The target is a DUF5615 domain-containing protein from Cytophagales.

Target sequence: MKFIVDECTGPRVADWLIEKGFDVFSVFRQGRGMKDIQILQKATEEQRIIITNDRDFGELIFKTGLPHKGVIFMRLKDETSGNKVEILSRFFETNIDLINNVNFIVVTEESIRVRMIRKV

Starting minibinder sequence: DVFEYLFELLINGSDEIEELIDNDPEEFVKEVFEKGKDKLSKEEKEERNKLFLIYFGPGEKALKAYLKYQ

Folding the sequences together gives this model.
Amino acid sequence: MKFIVDECTGPRVADWLIEKGFDVFSVFRQGRGMKDIQILQKATEEQRIIITNDRDFGELIFKTGLPHKGVIFMRLKDETSGNKVEILSRFFETNIDLINNVNFIVVTEESIRVRMIRKV
Amino acid sequence: DVFEYLFELLINGSDEIEELIDNDPEEFVKEVFEKGKDKLSKEEKEERNKLFLIYFGPGEKALKAYLKYQ
């Protein structure tokens, strides 16, 4: 699986995914200053699952309706990098099939909400 | 803004919203599609419908209610 982690989500999340053996583009480390539309275009072209906690970026992805490999949108009360990694780690342990199925996934500390994306 | 409203339903949806979709999907659809409808252009209404179908259509109850509302 391939991922792109936006700048706001940060490098510790990206590093954790790399340690798990995934192909990751870290916007913070490798594409600092990329605009949201550029990130979305790269994710689409390279078939990368988007990981973000940025509401404005999430809304851009939603509004464009562009084909993408899927989205994990983190809506966390505790936005520390440690909490981000902990929450994603628990989600990956039990829900890897949801990640592979081109969904818009909302993850909080307390819940996982999945919207299957219908491509037109 | 109906598009911001739809996105908020997507990311901030509560157990109440999920229960509304499950138990009264017609009321859910009515609530969504009545939101600011008098301010929307034809093109904006079409885009609202498209985004609704993309993100809420796979949950068949909402899809069926949408088709009936139309």

All structures and changes in binding described here are computed predictions, with no measurement to confirm them.

With G13->P in round 1, the binder likely ranks above the starting design. G13, in a binder loop, makes a backbone hydrogen bond to target R113, whereas proline rests against that arginine. Its ring may stiffen the loop while adding nonpolar surface. Although binder Y55 loses contact with target I117, this design becomes the current lead.

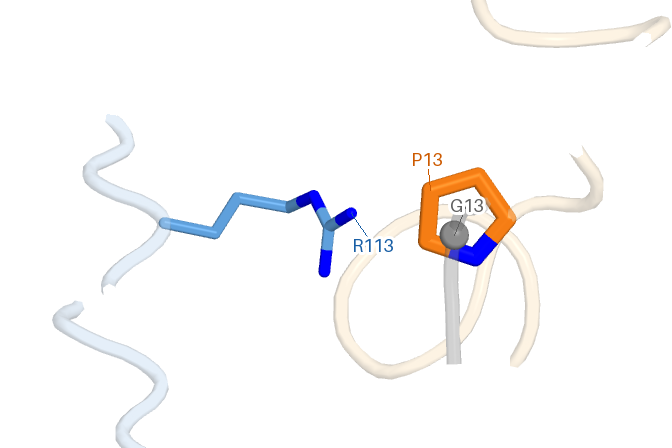
G13->P beside target R113, with the old residue in gray, the new in orange and the target in blue. Dashes in these pictures mark polar contacts in a single prediction; only those that persist from model to model count as bonds in the text.

If G59->E is introduced in round 2, binding is predicted to stay about the same. This loop glycine has no stable partner, and glutamate only grazes target R115, forming no salt bridge despite the opposite charges. The current lead is unchanged.

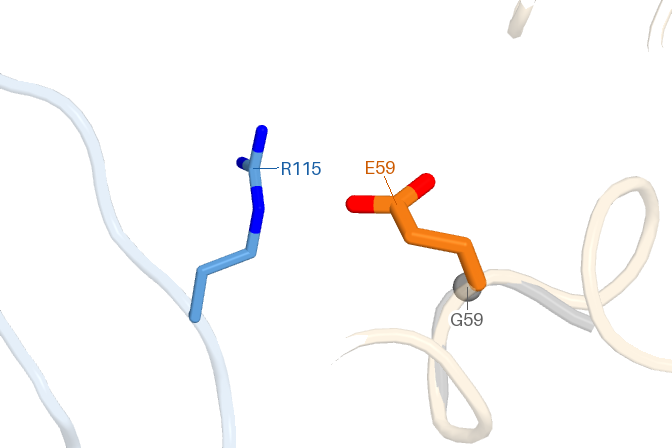
G59->E with target R115.

I'd call L51->M, in round 3, a predicted loser for binding. Both side chains reach from helix 4 to target F62 and K63, and binder I11 even gains contact with target F104. The contacts do not explain the decline, and leucine stays.

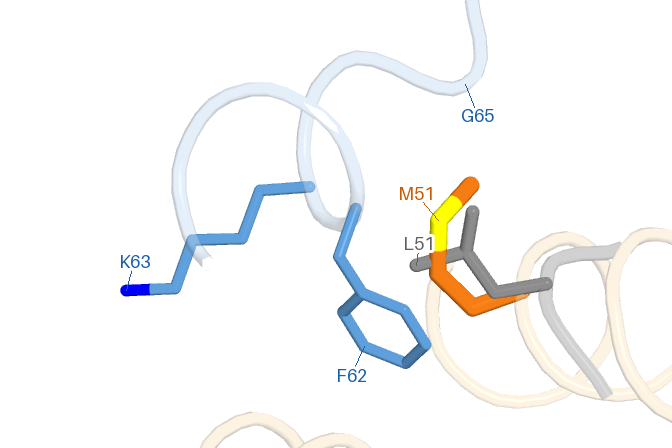
L51->M with target F62, K63 and G65.

Should the binder carry L51->F and Y55->R in round 4, its affinity is expected to fall. In helix 4, F51 keeps target F62 but loses K63. Binder R55 keeps target F62 but trades F104 for hydrogen bonds to the backbone of K63 and T64. Binder L6 and L10 also lose target F62 and F104, respectively, suggesting that new polar contacts cannot repay the lost nonpolar ones. Neither substitution is kept.

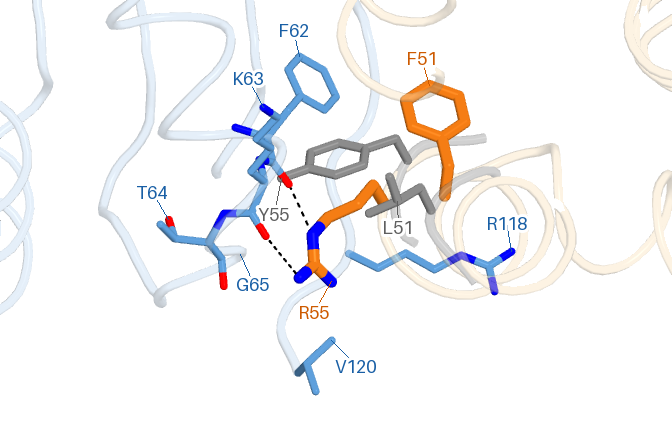
L51->F and Y55->R near target F62, K63 and T64, with the old binder overlaid on the new pose.

With P13->G and E18->D in round 5, the binder likely ranks below the current lead. Glycine restores the backbone hydrogen bond to target R113, while D18 in helix 2 forms salt bridges with target R113 and R115, where E18 reaches only R113. Binder N12 stops resting on target R75. Given round 1, losing proline is the plausible cost, and the pair is dropped.

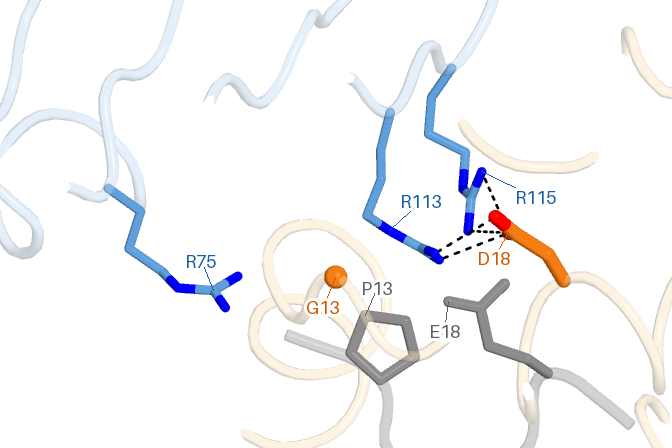
P13->G and E18->D with target R75, R113 and R115.

If K50->L and F56->Y enter helix 4 in round 6, predicted binding weakens sharply. Beforehand, K50 has no lasting target contact and F56 just brushes target R115. The variant cannot be placed reliably on the target, so the cause is unclear, and it is discarded.

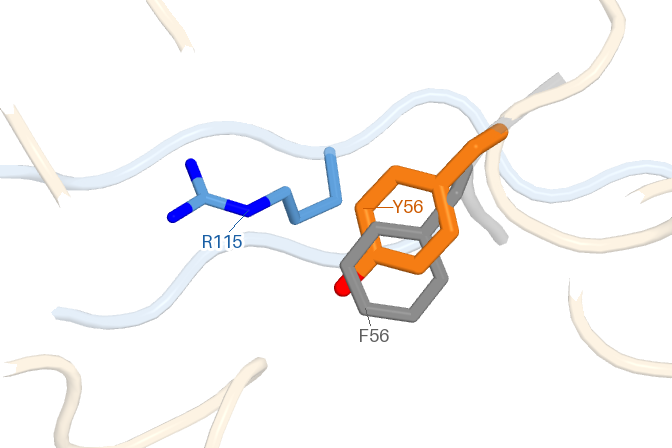
F56->Y with target R115.

I'd call round 7's E4->N, F7->N and E18->W a heavy loser for predicted binding. In the current lead, E4 skims target E59, E18 pairs with target R113, and F7 in helix 1 lies across target R55, G58, E59 and F62. Removing that broad aromatic contact could be costly, but this rejected trio yields no trustworthy complex to inspect.

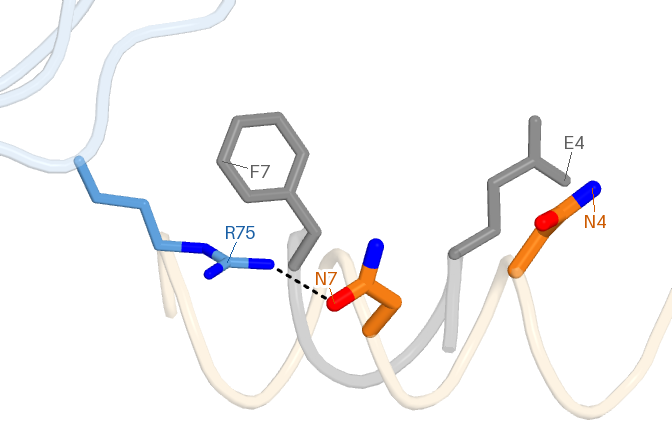
F7->N and E4->N with target R75, the old binder overlaid on the new pose.

Should the binder carry L6->E, E18->D and Y55->F in round 8, its computed affinity falls steeply. Before the change, L6 touches target F62, Y55 touches target F62 and F104, and E18 pairs with target R113. Afterward, the binding arrangement is uncertain. Placing a charge against the target's aromatic ring may hurt, as may removing the tyrosine hydroxyl. The current lead stands.

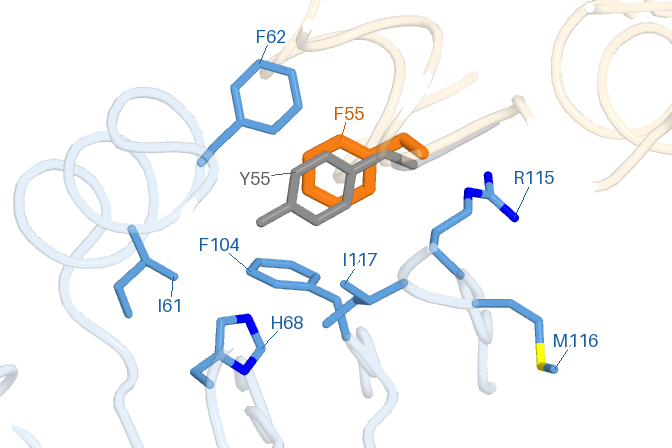
Y55->F among target F62, H68, F104 and I117.

With E4->P, E8->D and Y55->Q in round 9, the binder likely ranks far below the current lead. No dependable structure emerges, and the set is dropped. Proline could disturb helix 1, aspartate may be too short for E8's salt bridge to target R55, and glutamine lacks the ring that meets target F62 and F104.

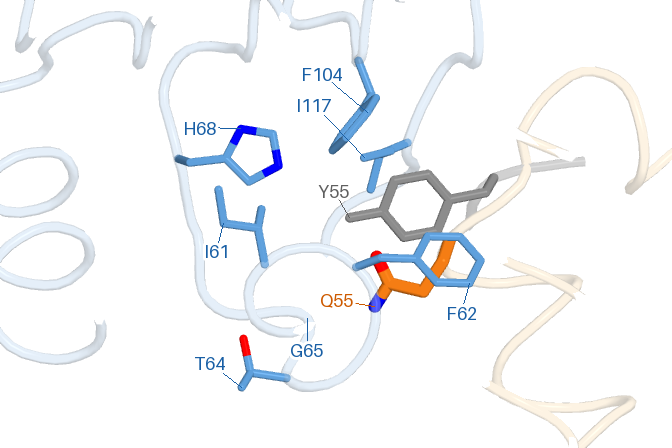
Y55->Q among target F62, H68, F104 and I117.

If E18->D and N49->D are introduced in round 10, binding is expected to improve. The shorter acid at 18 again pairs with target R115 as well as R113, while position 49 in helix 4 has no steady partner either way. Binder I11 gains target R75 and F104, binder P13 shifts from target R113 to T108, and binder N12 loses target R75. The added salt bridge is an attractive explanation, though its effect is not isolated. Both substitutions are kept.

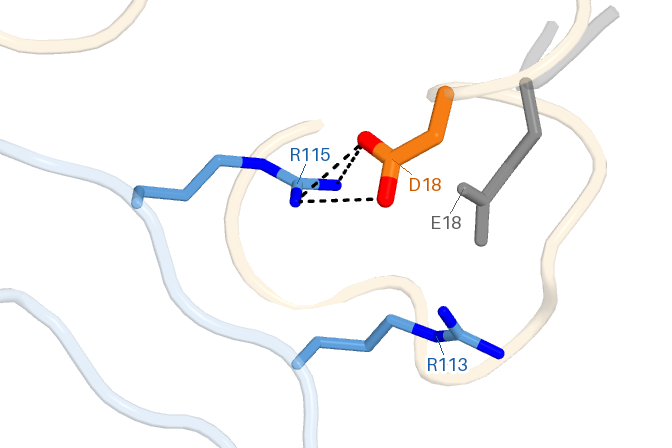
E18->D with target R113 and R115, the old binder overlaid on the new pose.

I'd call I17->Y, L20->Q and P58->G, in round 11, a predicted winner. In helix 2, position 17 loses a faint contact with target R115, and position 20 stays out of contact. Loop residue P58 sits against target M116 and I117, whereas glycine only brushes M116 and R118. These thinner contacts do not explain the gain, but all three substitutions join the current lead.

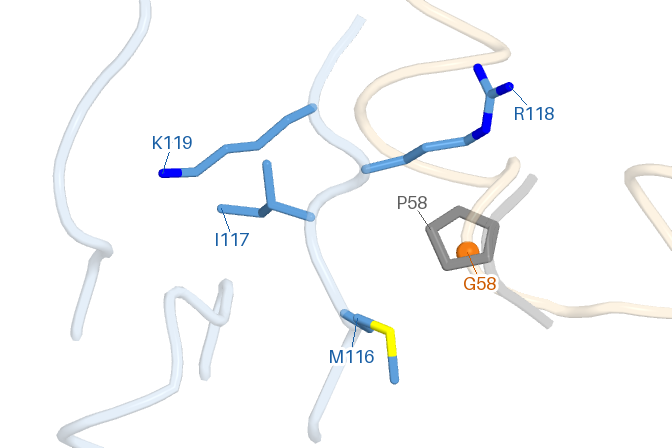
P58->G with target M116, I117 and R118.

Should the binder carry D18->E, I54->R and A65->I in round 12, its modelled affinity drops greatly. E18 retains both salt bridges, and position 65 in helix 5 stays off the target. At 54 in helix 4, arginine preserves the backbone hydrogen bond with target R118 but exchanges V120 for G65 and I117. Nearby, binder Y55 loses its hydrogen bond to target H68, and binder F56 loses target R115. This local disruption may be responsible, and none of the three is kept.

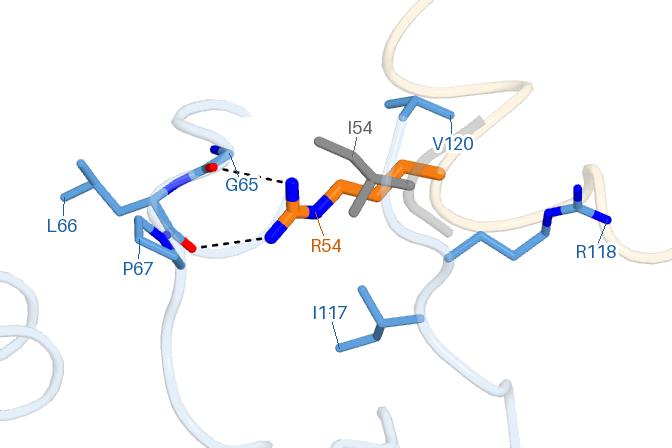
I54->R with target G65, I117, R118 and V120.

With L6->D alone in round 13, the binder likely ranks far below the current lead. Leucine in helix 1 covers part of target F62, while the aspartate variant has no reliable placement. A short, charged side chain probably suits this greasy surface poorly, consistent with round 8. L6 stays.

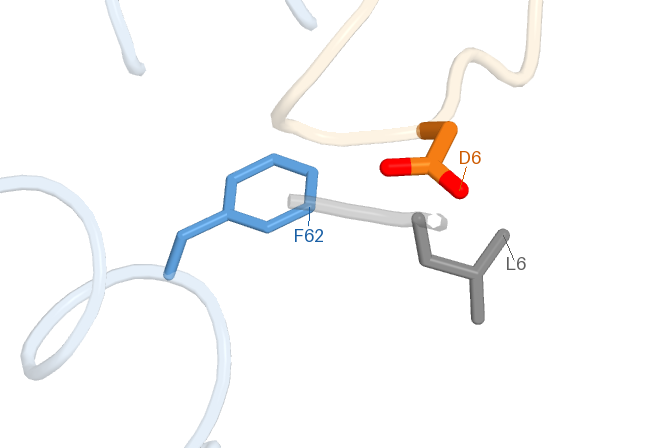
L6->D with target F62.

If E47->K is introduced in round 14, predicted binding improves. This helix 4 glutamate only skims target K63 and T64, but lysine hydrogen bonds to the K63 backbone. Lysine can donate to a backbone carbonyl, as a carboxylate cannot, which may explain the gain. Binder I11 also regains contact with target R75, and K47 is carried forward.

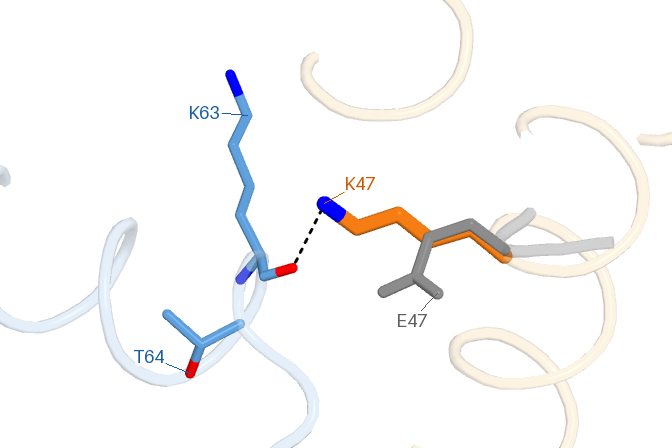
E47->K with target K63 and T64.

I'd call round 15's Y17->I and G59->E a winner for predicted binding. Neither old residue holds a steady contact, but I17 now grazes target R115 and binder E59 forms a salt bridge with it. Binder E4 and I11 also gain contacts with target R55. G59->E is neutral in round 2, so perhaps the neighboring glycine from round 11 now lets it reach, though I17 may contribute too. Both enter the current lead.

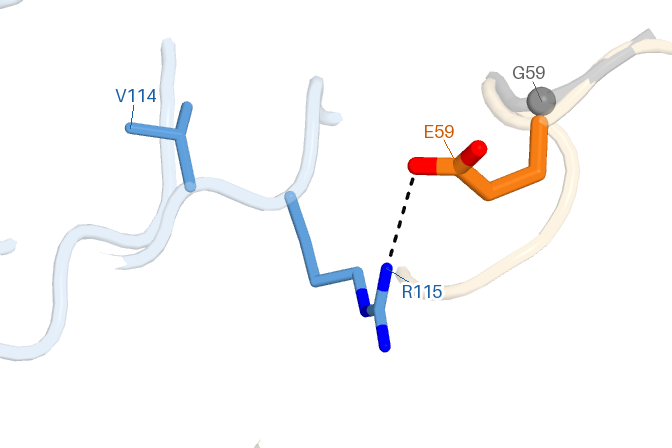
G59->E with target V114 and R115.

Should the binder carry S14->D and D49->S in round 16, its affinity is predicted to fall sharply. Loop position 14 goes from brushing target R113 to making a backbone hydrogen bond with it, while position 49 still has no partner. Binder P13 loses target V106 and binder I54 loses target V120, though these changes hardly explain so large a fall. Both substitutions are dropped.

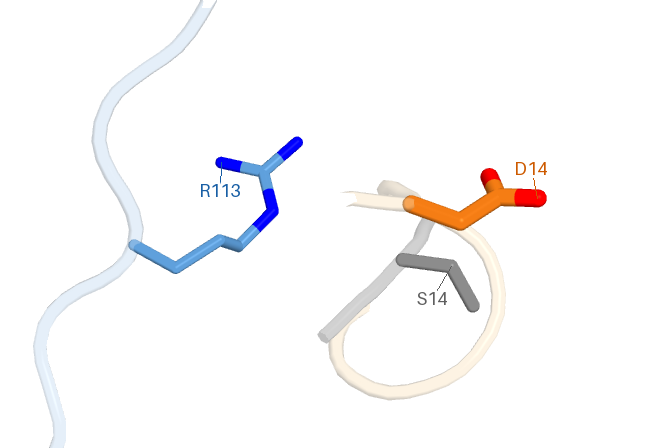
S14->D with target R113.

With F3->L, I11->V and L63->F in round 17, the binder likely ranks below the current lead. L3 in helix 1 and F63 in helix 5 firm up faint contacts with target K63 and R118, respectively. The smaller V11 keeps target F73, F104 and R75 but loses R55, and binder P13 slides from target V106 and R113 to T108 and S111. Losses here may outweigh the gains, and the trio is set aside.

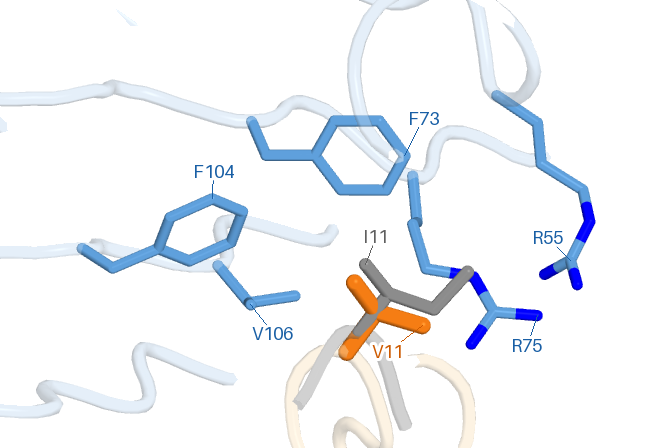
I11->V with target R55, F73, R75 and F104.

The best design overall comes from round 15 and is predicted to bind far better than the start. It carries G13->P, E18->D, L20->Q, E47->K, N49->D, P58->G and G59->E.

Final sequence: DVFEYLFELLINPSDEIDEQIDNDPEEFVKEVFEKGKDKLSKEEKEKRDKLFLIYFGGEEKALKAYLKYQ

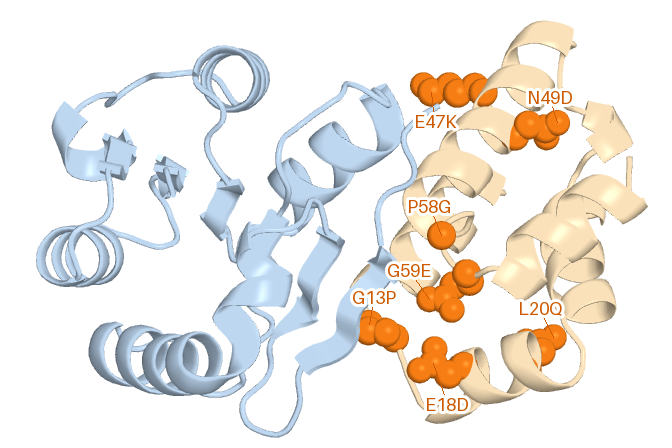
The final complex, with the target in pale blue, the binder in pale orange and side chains that differ from the start as orange spheres.

The predictions favor a binder that covers target F62, F73 and F104 with nonpolar and aromatic side chains, supplied here by L6, F7, L10 and I11 in helix 1 and L51 and Y55 in helix 4. Binder Y55 also hydrogen bonds to target H68, while binder I54 rests on target G65 and V120 and pairs with the backbone of R118.

Around this core, they favor acids facing the target's arginines: binder E4 and E8 at target R55, and binder D15, D18 and E59 around target R113 and R115. Proline at binder position 13 and lysine at 47 have the clearest support, since each improves predicted binding alone.

They argue against an acid at binder position 6 and methionine at 51. Less certainly, because those substitutions come in groups, they also disfavor polar or charged replacements for binder F7, I54 and Y55. Overall, the favored designs add polar contacts at the rim while keeping the nonpolar core covered.